# A minibinder on the surface of a DUF2624 family protein

The surface covered by this binder joins three parts of its target, a DUF2624 family protein from Lysinibacillus: the N-terminal segment, a central helical patch of isoleucines and threonines, and a tyrosine-rich helix near the C-terminus. The binder is a 90-residue minibinder that meets them mainly with its strands and its second helix. Every structure and outcome described here is computed, and none comes from a measurement.

Target sequence: MKQFELIEAFLSMSDKEIVNYAKQYDVHLSVQEVRSLRPLVHRANITWIITGIPNSFLRDVEQIIGRKKLKKLLQYYDLYKQK

Starting binder sequence: SISTIELYGVEVIVEEIYKGGELDYIIATLRDKKGNSFSITIYASLSLKEIIEKLEKKLKELPEGSPLYKALDEIIERFKVAYFIEKLFQ

Predicted complex (target, then binder):
């Protein structure tokens, strides 16, 4: 069951396409980091839009891409929330 | 599972309902400090646009400026941000 098009779009993209998308936001992911992130995407659901991203998920992402890249992604998310 | 947050003094309780191991719908219950409450069922099959439309319909039923109004309005904005992000991938 698909929850919304964002998850489906991510799952349809190749590893290299995801790397290129992240570069547009000045986030430089390796192909290995993308591969490690893919299993985590399946945990996302619409509850997170209401409650916020669980700390356990954020910790798992940090273990893969590091704190600096995670902070950059979260800053981008916060910017969109303020619009 | 059940998650709870607080927005503008309003308790927001989100219960996830699964069918066959997949999320089927959520029930979001908003409860103010005076005991006024309502619940909204959001099926996982709905698009973000459909969810926003459903929530805005409920928002119109609430007194403007009330804590319940403010909390739901914030939730709607969170869905609008998610919708905006989704459009960036298209």
């Amino acid at each position: 069951m698909k929850q919304f098009e964002l998850i489906e779009a991510f799952l349809s993209m190749s590893d290299k396409e995801i790397v290129n998308y992240a570069k547009q936001y000045d986030v430089h992911l390796s192909v290995q980091e993308v591969r490690s992130l893919r299993p985590l995407v399946h945990r996302a659901n619409i509850t997170w839009i209401i409650t916020g991203i669980p700390n356990s998920f954020l910790r798992d992402v940090e273990q893969i891409i590091g704190r600096k890249k995670l902070k950059k992604l979260l800053q981008y998310y916060d910017l969109y929330k303020q619009k | 599972s059940i998650s709870t947050i607080e927005l503008y003094g309003v308790e927001v309780i989100v219960e996830e309902i699964y069918k066959g191991g997949e999320l089927d719908y959520i029930i979001a219950t908003l409860r103010d400090k005076k005991g006024n409450s309502f619940s909204i069922t959001i099926y996982a099959s709905l698009s973000l646009k459909e969810i926003i439309e459903k929530l805005e319909k409920k928002l119109k039923e609430l007194p403007e400026g009330s804590p319940l109004y403010k909390a739901l309005d914030e939730i709607i904005e969170r869905f609008k941000v998610a919708y905006f992000i989704e459009k960036l991938f298209q």

In the starting model, binder I5, V14, I75 and F79 gather around target I50, while binder E16 hydrogen-bonds to target N45 and T47. The binder's second helix continues past target Y77 and Y80 and ends near target E5 and L6. Each candidate is made from the running best, initially the starting design, and compared with it. All mutations are in the binder.

## The central patch and the edges of the interface

The first candidate combines V12A, R78I and A82L. Binder V12, on the second strand, only grazes target I50. On the second helix, R78 and A82 rest against target I49, and R78 also hydrogen-bonds to the backbone of target I50. Predicted affinity decreases sharply, and the mutations are dropped. The candidate cannot be placed reliably on the target, so its contacts are unknown. Isoleucine cannot supply the arginine's side-chain hydrogen bond, and leucine may crowd a space suited to alanine, but no mutation is tested alone.

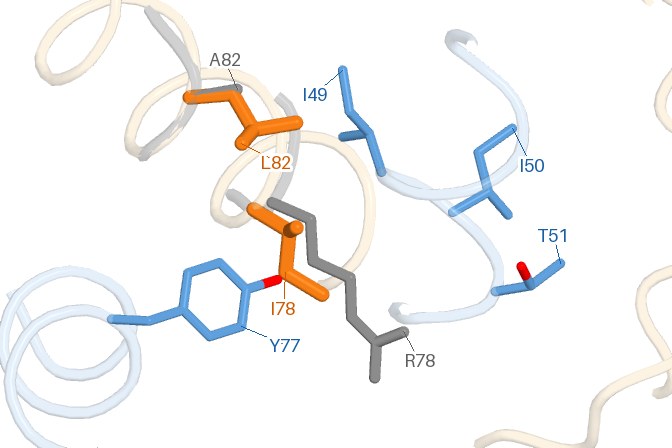
R78I and A82L, overlaid on the earlier design's pose near target I49, I50, T51 and Y77, with old side chains in gray, new ones in orange and target residues in blue. Throughout, dashed lines are the polar contacts of just the one model drawn; some don't hold up in repeat predictions, and the text doesn't count them.

I75M changes a residue of the second helix that lies against target I50. Predicted affinity is essentially unchanged, and the starting design remains the running best. Methionine keeps the contact, although binder L48 loses its contact with target F4. Either nonpolar side chain appears able to cover this side of target I50.

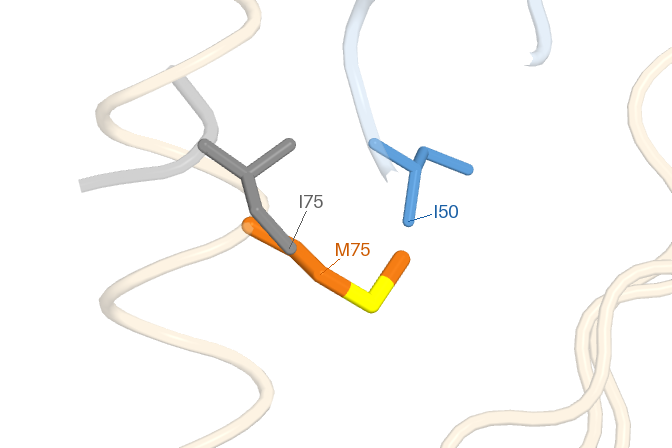
I75M beside target I50.

At the binder's C-terminus, Q90M replaces a glutamine that hydrogen-bonds to target E5. The candidate performs about as well as the running best in silico and is not kept. Methionine gives up the bond and only brushes the glutamate. A hydrogen bond at a chain end probably competes with water, which would explain its small apparent worth.

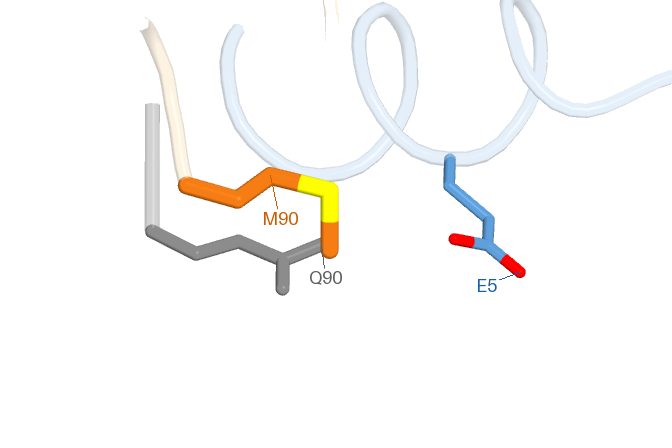
Q90M next to target E5.

S3L puts leucine on the first strand, where serine has marginal contact with target T47 and T51. There is no appreciable change in predicted affinity, and serine stays. Leucine's contact with both threonines is just as faint, so its added nonpolar surface probably goes unburied.

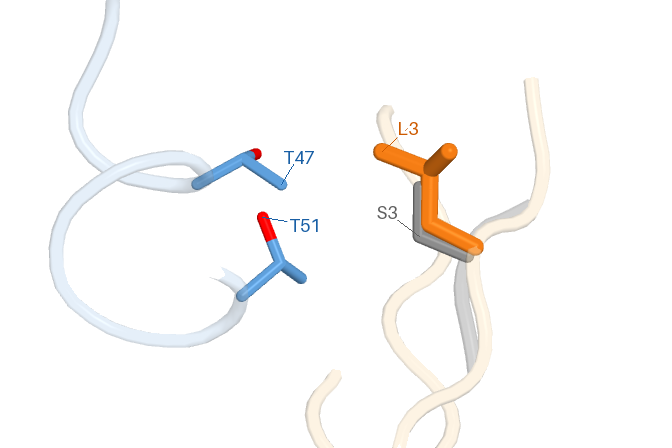
S3L near target T47 and T51.

The next candidate carries L23I, L48I and F89M. L23, on the third strand, skims target M1, Q3, N45 and I46. L48, on the first helix, leans on target F4, and F89, on the second, meets target L6 and Y21. Predicted affinity holds about level, and none of the mutations is retained. Binder I23 now sits against target N45, I48 hardly reaches target F4, and M89 keeps both of the phenylalanine's partners. Binder R78 also loses its packing with target I49. These exchanges preserve hydrophobic character, which may explain their tolerance, although gains and losses could also cancel.

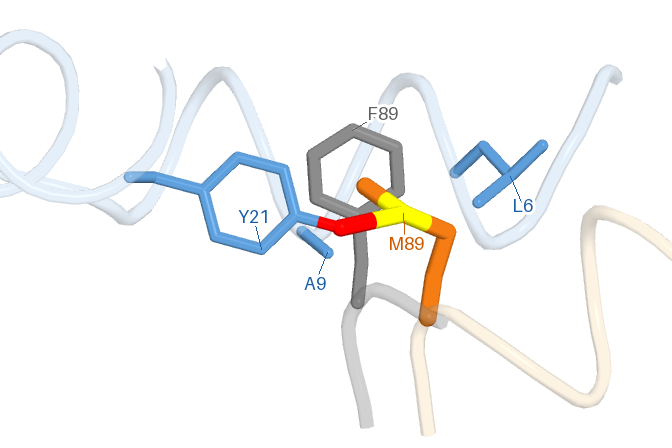
F89M among target L6, A9 and Y21.

## The second helix and the target's N-terminal segment

V14I, V81Q and E86V come together. V14, on the second strand, contacts target T47 and I50, and V81, on the second helix, contacts target Y80 and K81. Binder E86 lies against target E5 and hydrogen-bonds to its backbone, bringing two negative charges close. This candidate outperforms the starting design in silico and becomes the running best.

Binder I14 keeps the same partners, Q81 finds no lasting contact, and V86 rests on target E5 and L6. Binder L48 moves from target F4 to E5, adding a hydrogen bond through its own backbone, while binder Q90 loses its bond to E5. Fuller packing at position 14, a more polar residue at 81 or relief of repulsion at 86 could each contribute, and this candidate cannot separate them.

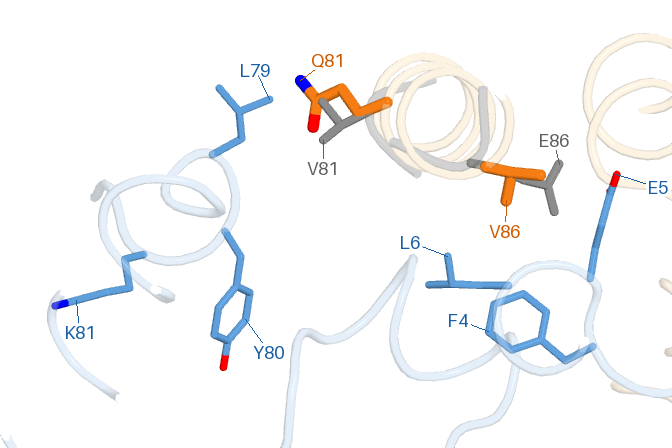
E86V and V81Q with target F4, E5, L6, L79, Y80 and K81.

V86E restores the glutamate in place of the valine that touches target E5 and L6. Predicted affinity increases, giving a new running best that differs from the start only by V14I and V81Q. Binder E86 now lies along target F4 and L6 and hydrogen-bonds to the backbone of target E5 and L6. The backbones of binder A44 and L46 gain bonds to target Q3, which binder L48 also contacts. In exchange, L48 loses its bond to target E5, and binder L23 and I42 lose their packing with target N45 and I46, respectively.

Backbone NH groups at the start of a helix are good partners for a carboxylate, and this probably outweighs the nearby like charge. The preceding gain therefore seems to come from V14I, V81Q or both, rather than from removing the glutamate.

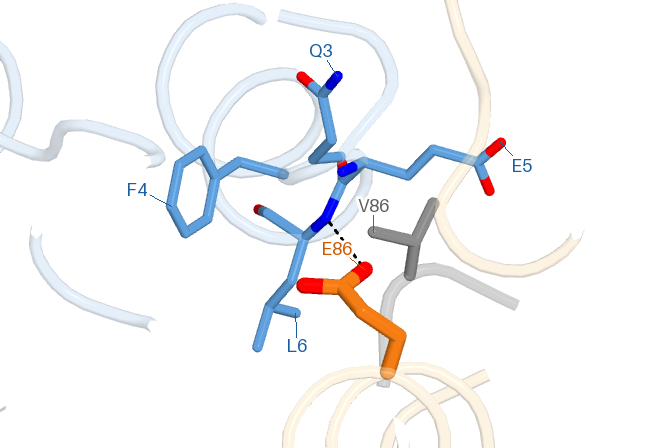
V86E alongside target Q3, F4, E5 and L6.

Another candidate combines I51L, F79W and E86I. I51, on the first helix, touches target Q3. On the second helix, F79 covers target I46, I49 and I50, and E86 makes the backbone bonds just described. The result is a large decrease in predicted affinity, and the set is discarded. No dependable bound arrangement emerges. Tryptophan may be too bulky for the isoleucine patch, and an isoleucine at 86 cannot replace the carboxylate's bonds, but the share of each mutation is unknown.

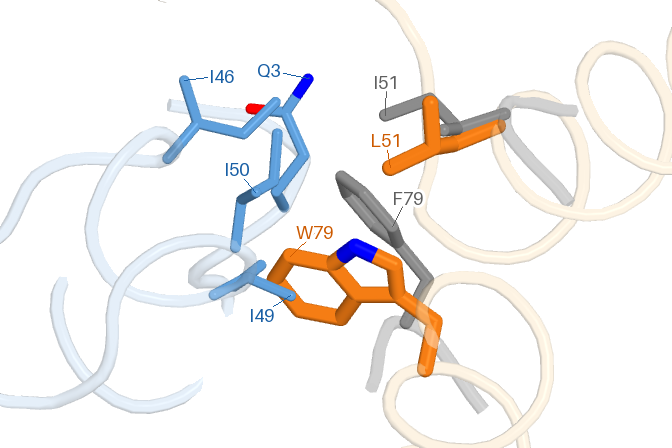
F79W and I51L, overlaid on the earlier design's pose, with target Q3, I46, I49 and I50.

## The strands facing the central patch

I14H places histidine where isoleucine contacts target T47 and I50. The candidate underperforms by a wide margin in silico, so I14 stays. The model offers no trustworthy complex to inspect, but here a single mutation is responsible. Valine and isoleucine are both accommodated at this position, suggesting that it needs a nonpolar, beta-branched side chain, which suits both a strand and the face of target I50 better than a polar ring does.

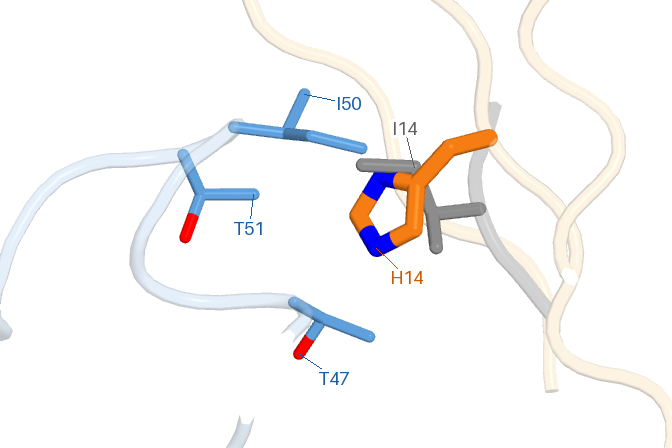
I14H with target T47, I50 and T51.

S3T adds a methyl group to the serine that grazes target T47 and T51. Predicted affinity stays much the same, and the mutation is not carried forward. Threonine makes only a glancing contact with target T51. Together with S3L, this suggests that position 3 lies outside the working part of the interface.

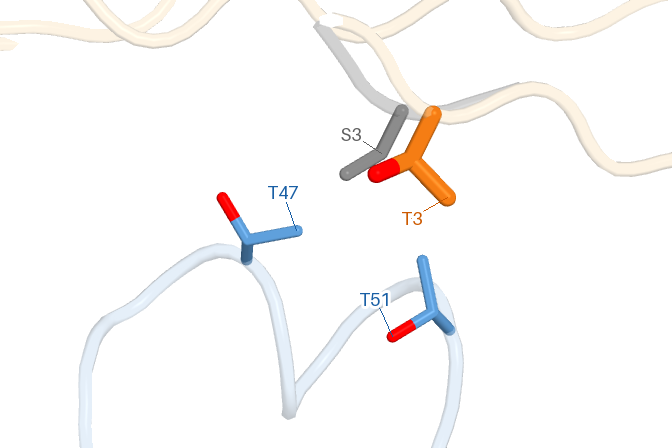
S3T near target T47 and T51.

## The target's tyrosines and the binder loop at target Q3

F89N alters a residue whose ring, in the running best, sits among target L6, Y25 and Y76, and whose backbone hydrogen-bonds to target Y21. Predicted affinity decreases greatly, and phenylalanine is retained. Asparagine scarcely reaches target L6. Packing is also lost between binder I51 and target Q3, binder F84 and target Y80, and binder E86 and target F4. A short polar amide probably cannot fill this hydrophobic site. The earlier tolerance of methionine, albeit alongside other mutations, suggests that nonpolar bulk matters more than aromaticity.

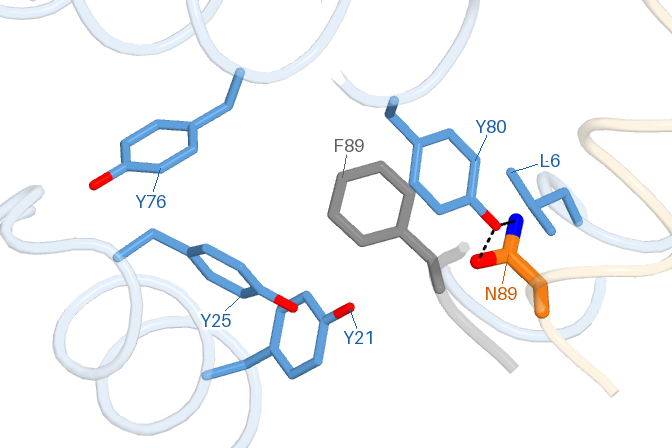
F89N among target L6, Y21, Y25, Y76 and Y80.

Q81H replaces a glutamine that by now hydrogen-bonds to the backbone of target Y77 and rests on target Y80. This candidate underperforms the running best in silico and is set aside. Histidine nevertheless lies against target Y77, Y80 and K81 and bonds to the backbone of the latter two. The contacts do not readily explain the decrease, though the lost bond to Y77 may be worth more than its replacements.

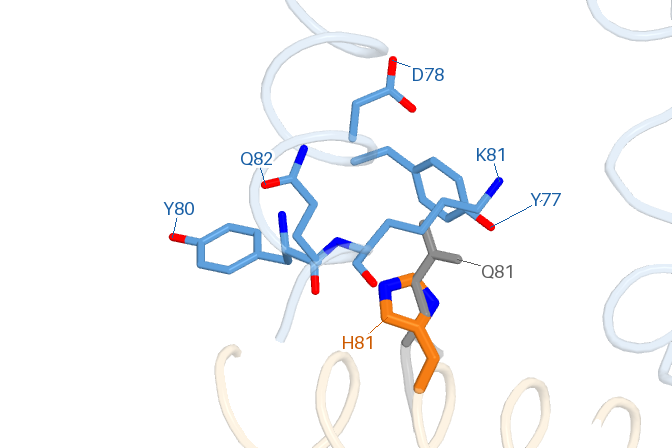
Q81H with target Y77, D78, Y80, K81 and Q82.

A44G removes the methyl group from a loop residue whose backbone hydrogen-bonds to target Q3. Predicted affinity increases, and this candidate takes over as the running best. Glycine makes the same bond, so the contacts give no explanation. It may allow the loop to hold that bond with less strain, since glycine can adopt backbone angles unfavorable to alanine.

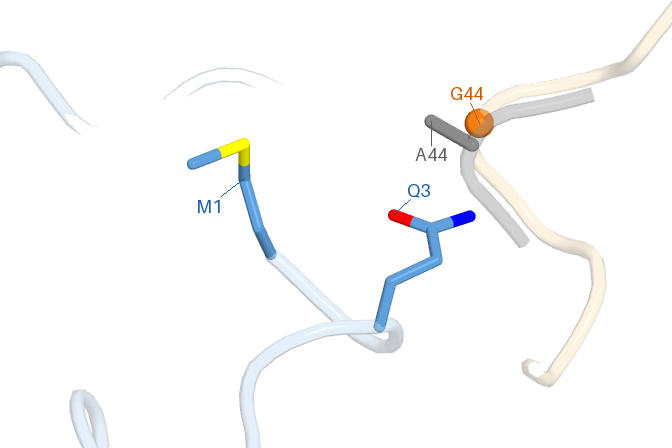
A44G near target M1 and Q3.

Q81E exchanges an amide for a carboxylate where glutamine bonds to the backbone of target Y77 and contacts both Y77 and Y80. A steep decrease in predicted affinity follows, and Q81 is kept. Glutamate makes only a faint contact with target K81. Binder E77 and F89 lose their hydrogen bonds to target Y80 and Y21, respectively, and binder F84 leaves target L79. New packing of binder I85 and L88 on target Y80, and of binder E86 on target E5, does not compensate. Glutamine can donate a hydrogen bond to a backbone carbonyl, whereas charged glutamate cannot and is probably repelled by the carbonyls at the end of the target helix.

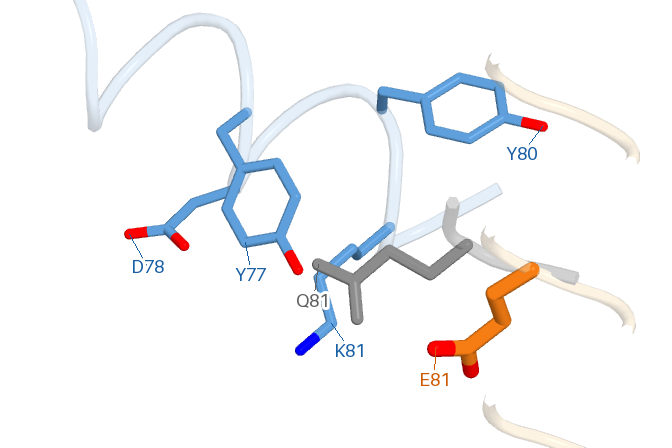
Q81E with target Y77, D78, Y80 and K81.

I85V shortens a side chain of the second helix that touches target Y77. In silico the candidate is about even with the running best, which keeps I85. Valine reaches the same tyrosine, so the extra carbon appears to add little.

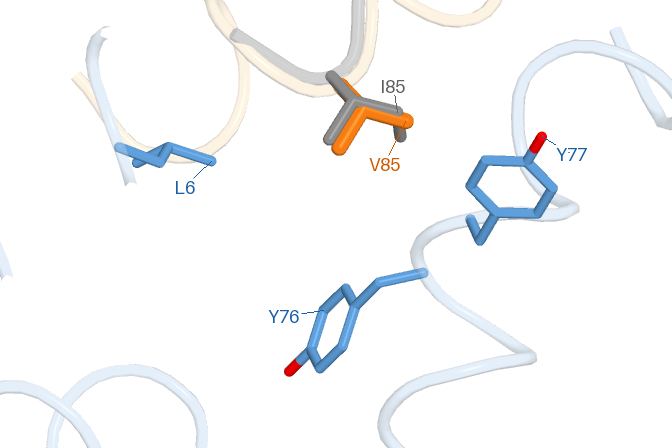
I85V among target L6, Y76 and Y77.

V12M, E77F and F84I are tried together. Binder V12 lightly touches target I50. On the second helix, E77 hydrogen-bonds to target Y80, and F84 lies over target L79 and Y80. The combination strongly underperforms in silico and is not adopted. M12 makes fuller contact with target I50, but F77 finds no stable partner and I84 only grazes target K83. Binder R78 loses its packing with target I49 and I50, binder Q81 shifts its bond from the backbone of target Y77 to that of K81, and binder L88 gains contact with target Y80. Loss of the original interactions around Y80 is a plausible cause, though the methionine could also disturb the central patch.

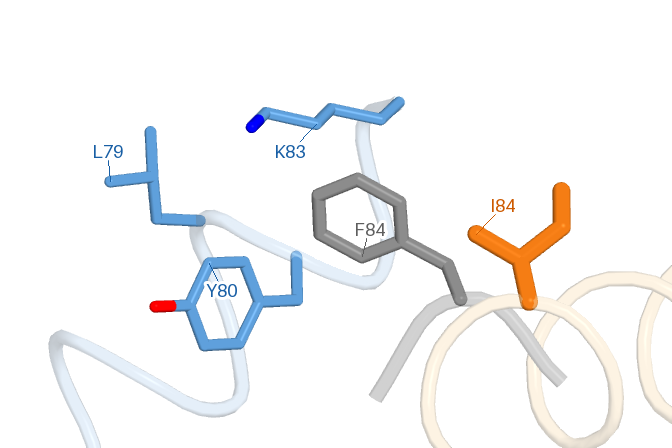
F84I with target L79, Y80 and K83.

## The interface as a whole

The best design overall carries V14I, A44G and V81Q, and it far outperforms the starting design in silico.

Final binder sequence: SISTIELYGVEVIIEEIYKGGELDYIIATLRDKKGNSFSITIYGSLSLKEIIEKLEKKLKELPEGSPLYKALDEIIERFKQAYFIEKLFQ

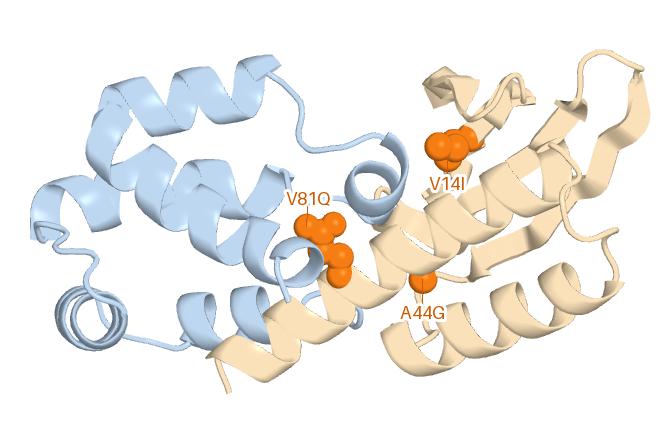
The whole final complex, with the target in pale blue, the binder in pale orange and the side chains that differ from the start as orange spheres.

The predictions favor a nonpolar cover for target I46, I49 and I50, with isoleucine at binder position 14 accompanied by I5, I26, I75, F79 and A82, and bordered by hydrogen bonds from binder E16 and R78. At the target's N-terminal segment, they favor glutamate at binder position 86, bonded to the backbone despite the nearby like charge, and glycine at 44 in the loop beside target Q3. Among the target's tyrosines, they favor a large hydrophobic side chain at binder position 89 and the neutral amide of glutamine at 81.

Binder positions 3, 75, 85 and 90 tolerate the substitutions tried, with no predicted gain. The predictions argue against histidine at 14, asparagine at 89, and glutamate or, less strongly, histidine at 81. They also suggest caution in enlarging binder F79 or A82 and in replacing binder E77, R78 or F84, although that evidence comes only from combined mutations.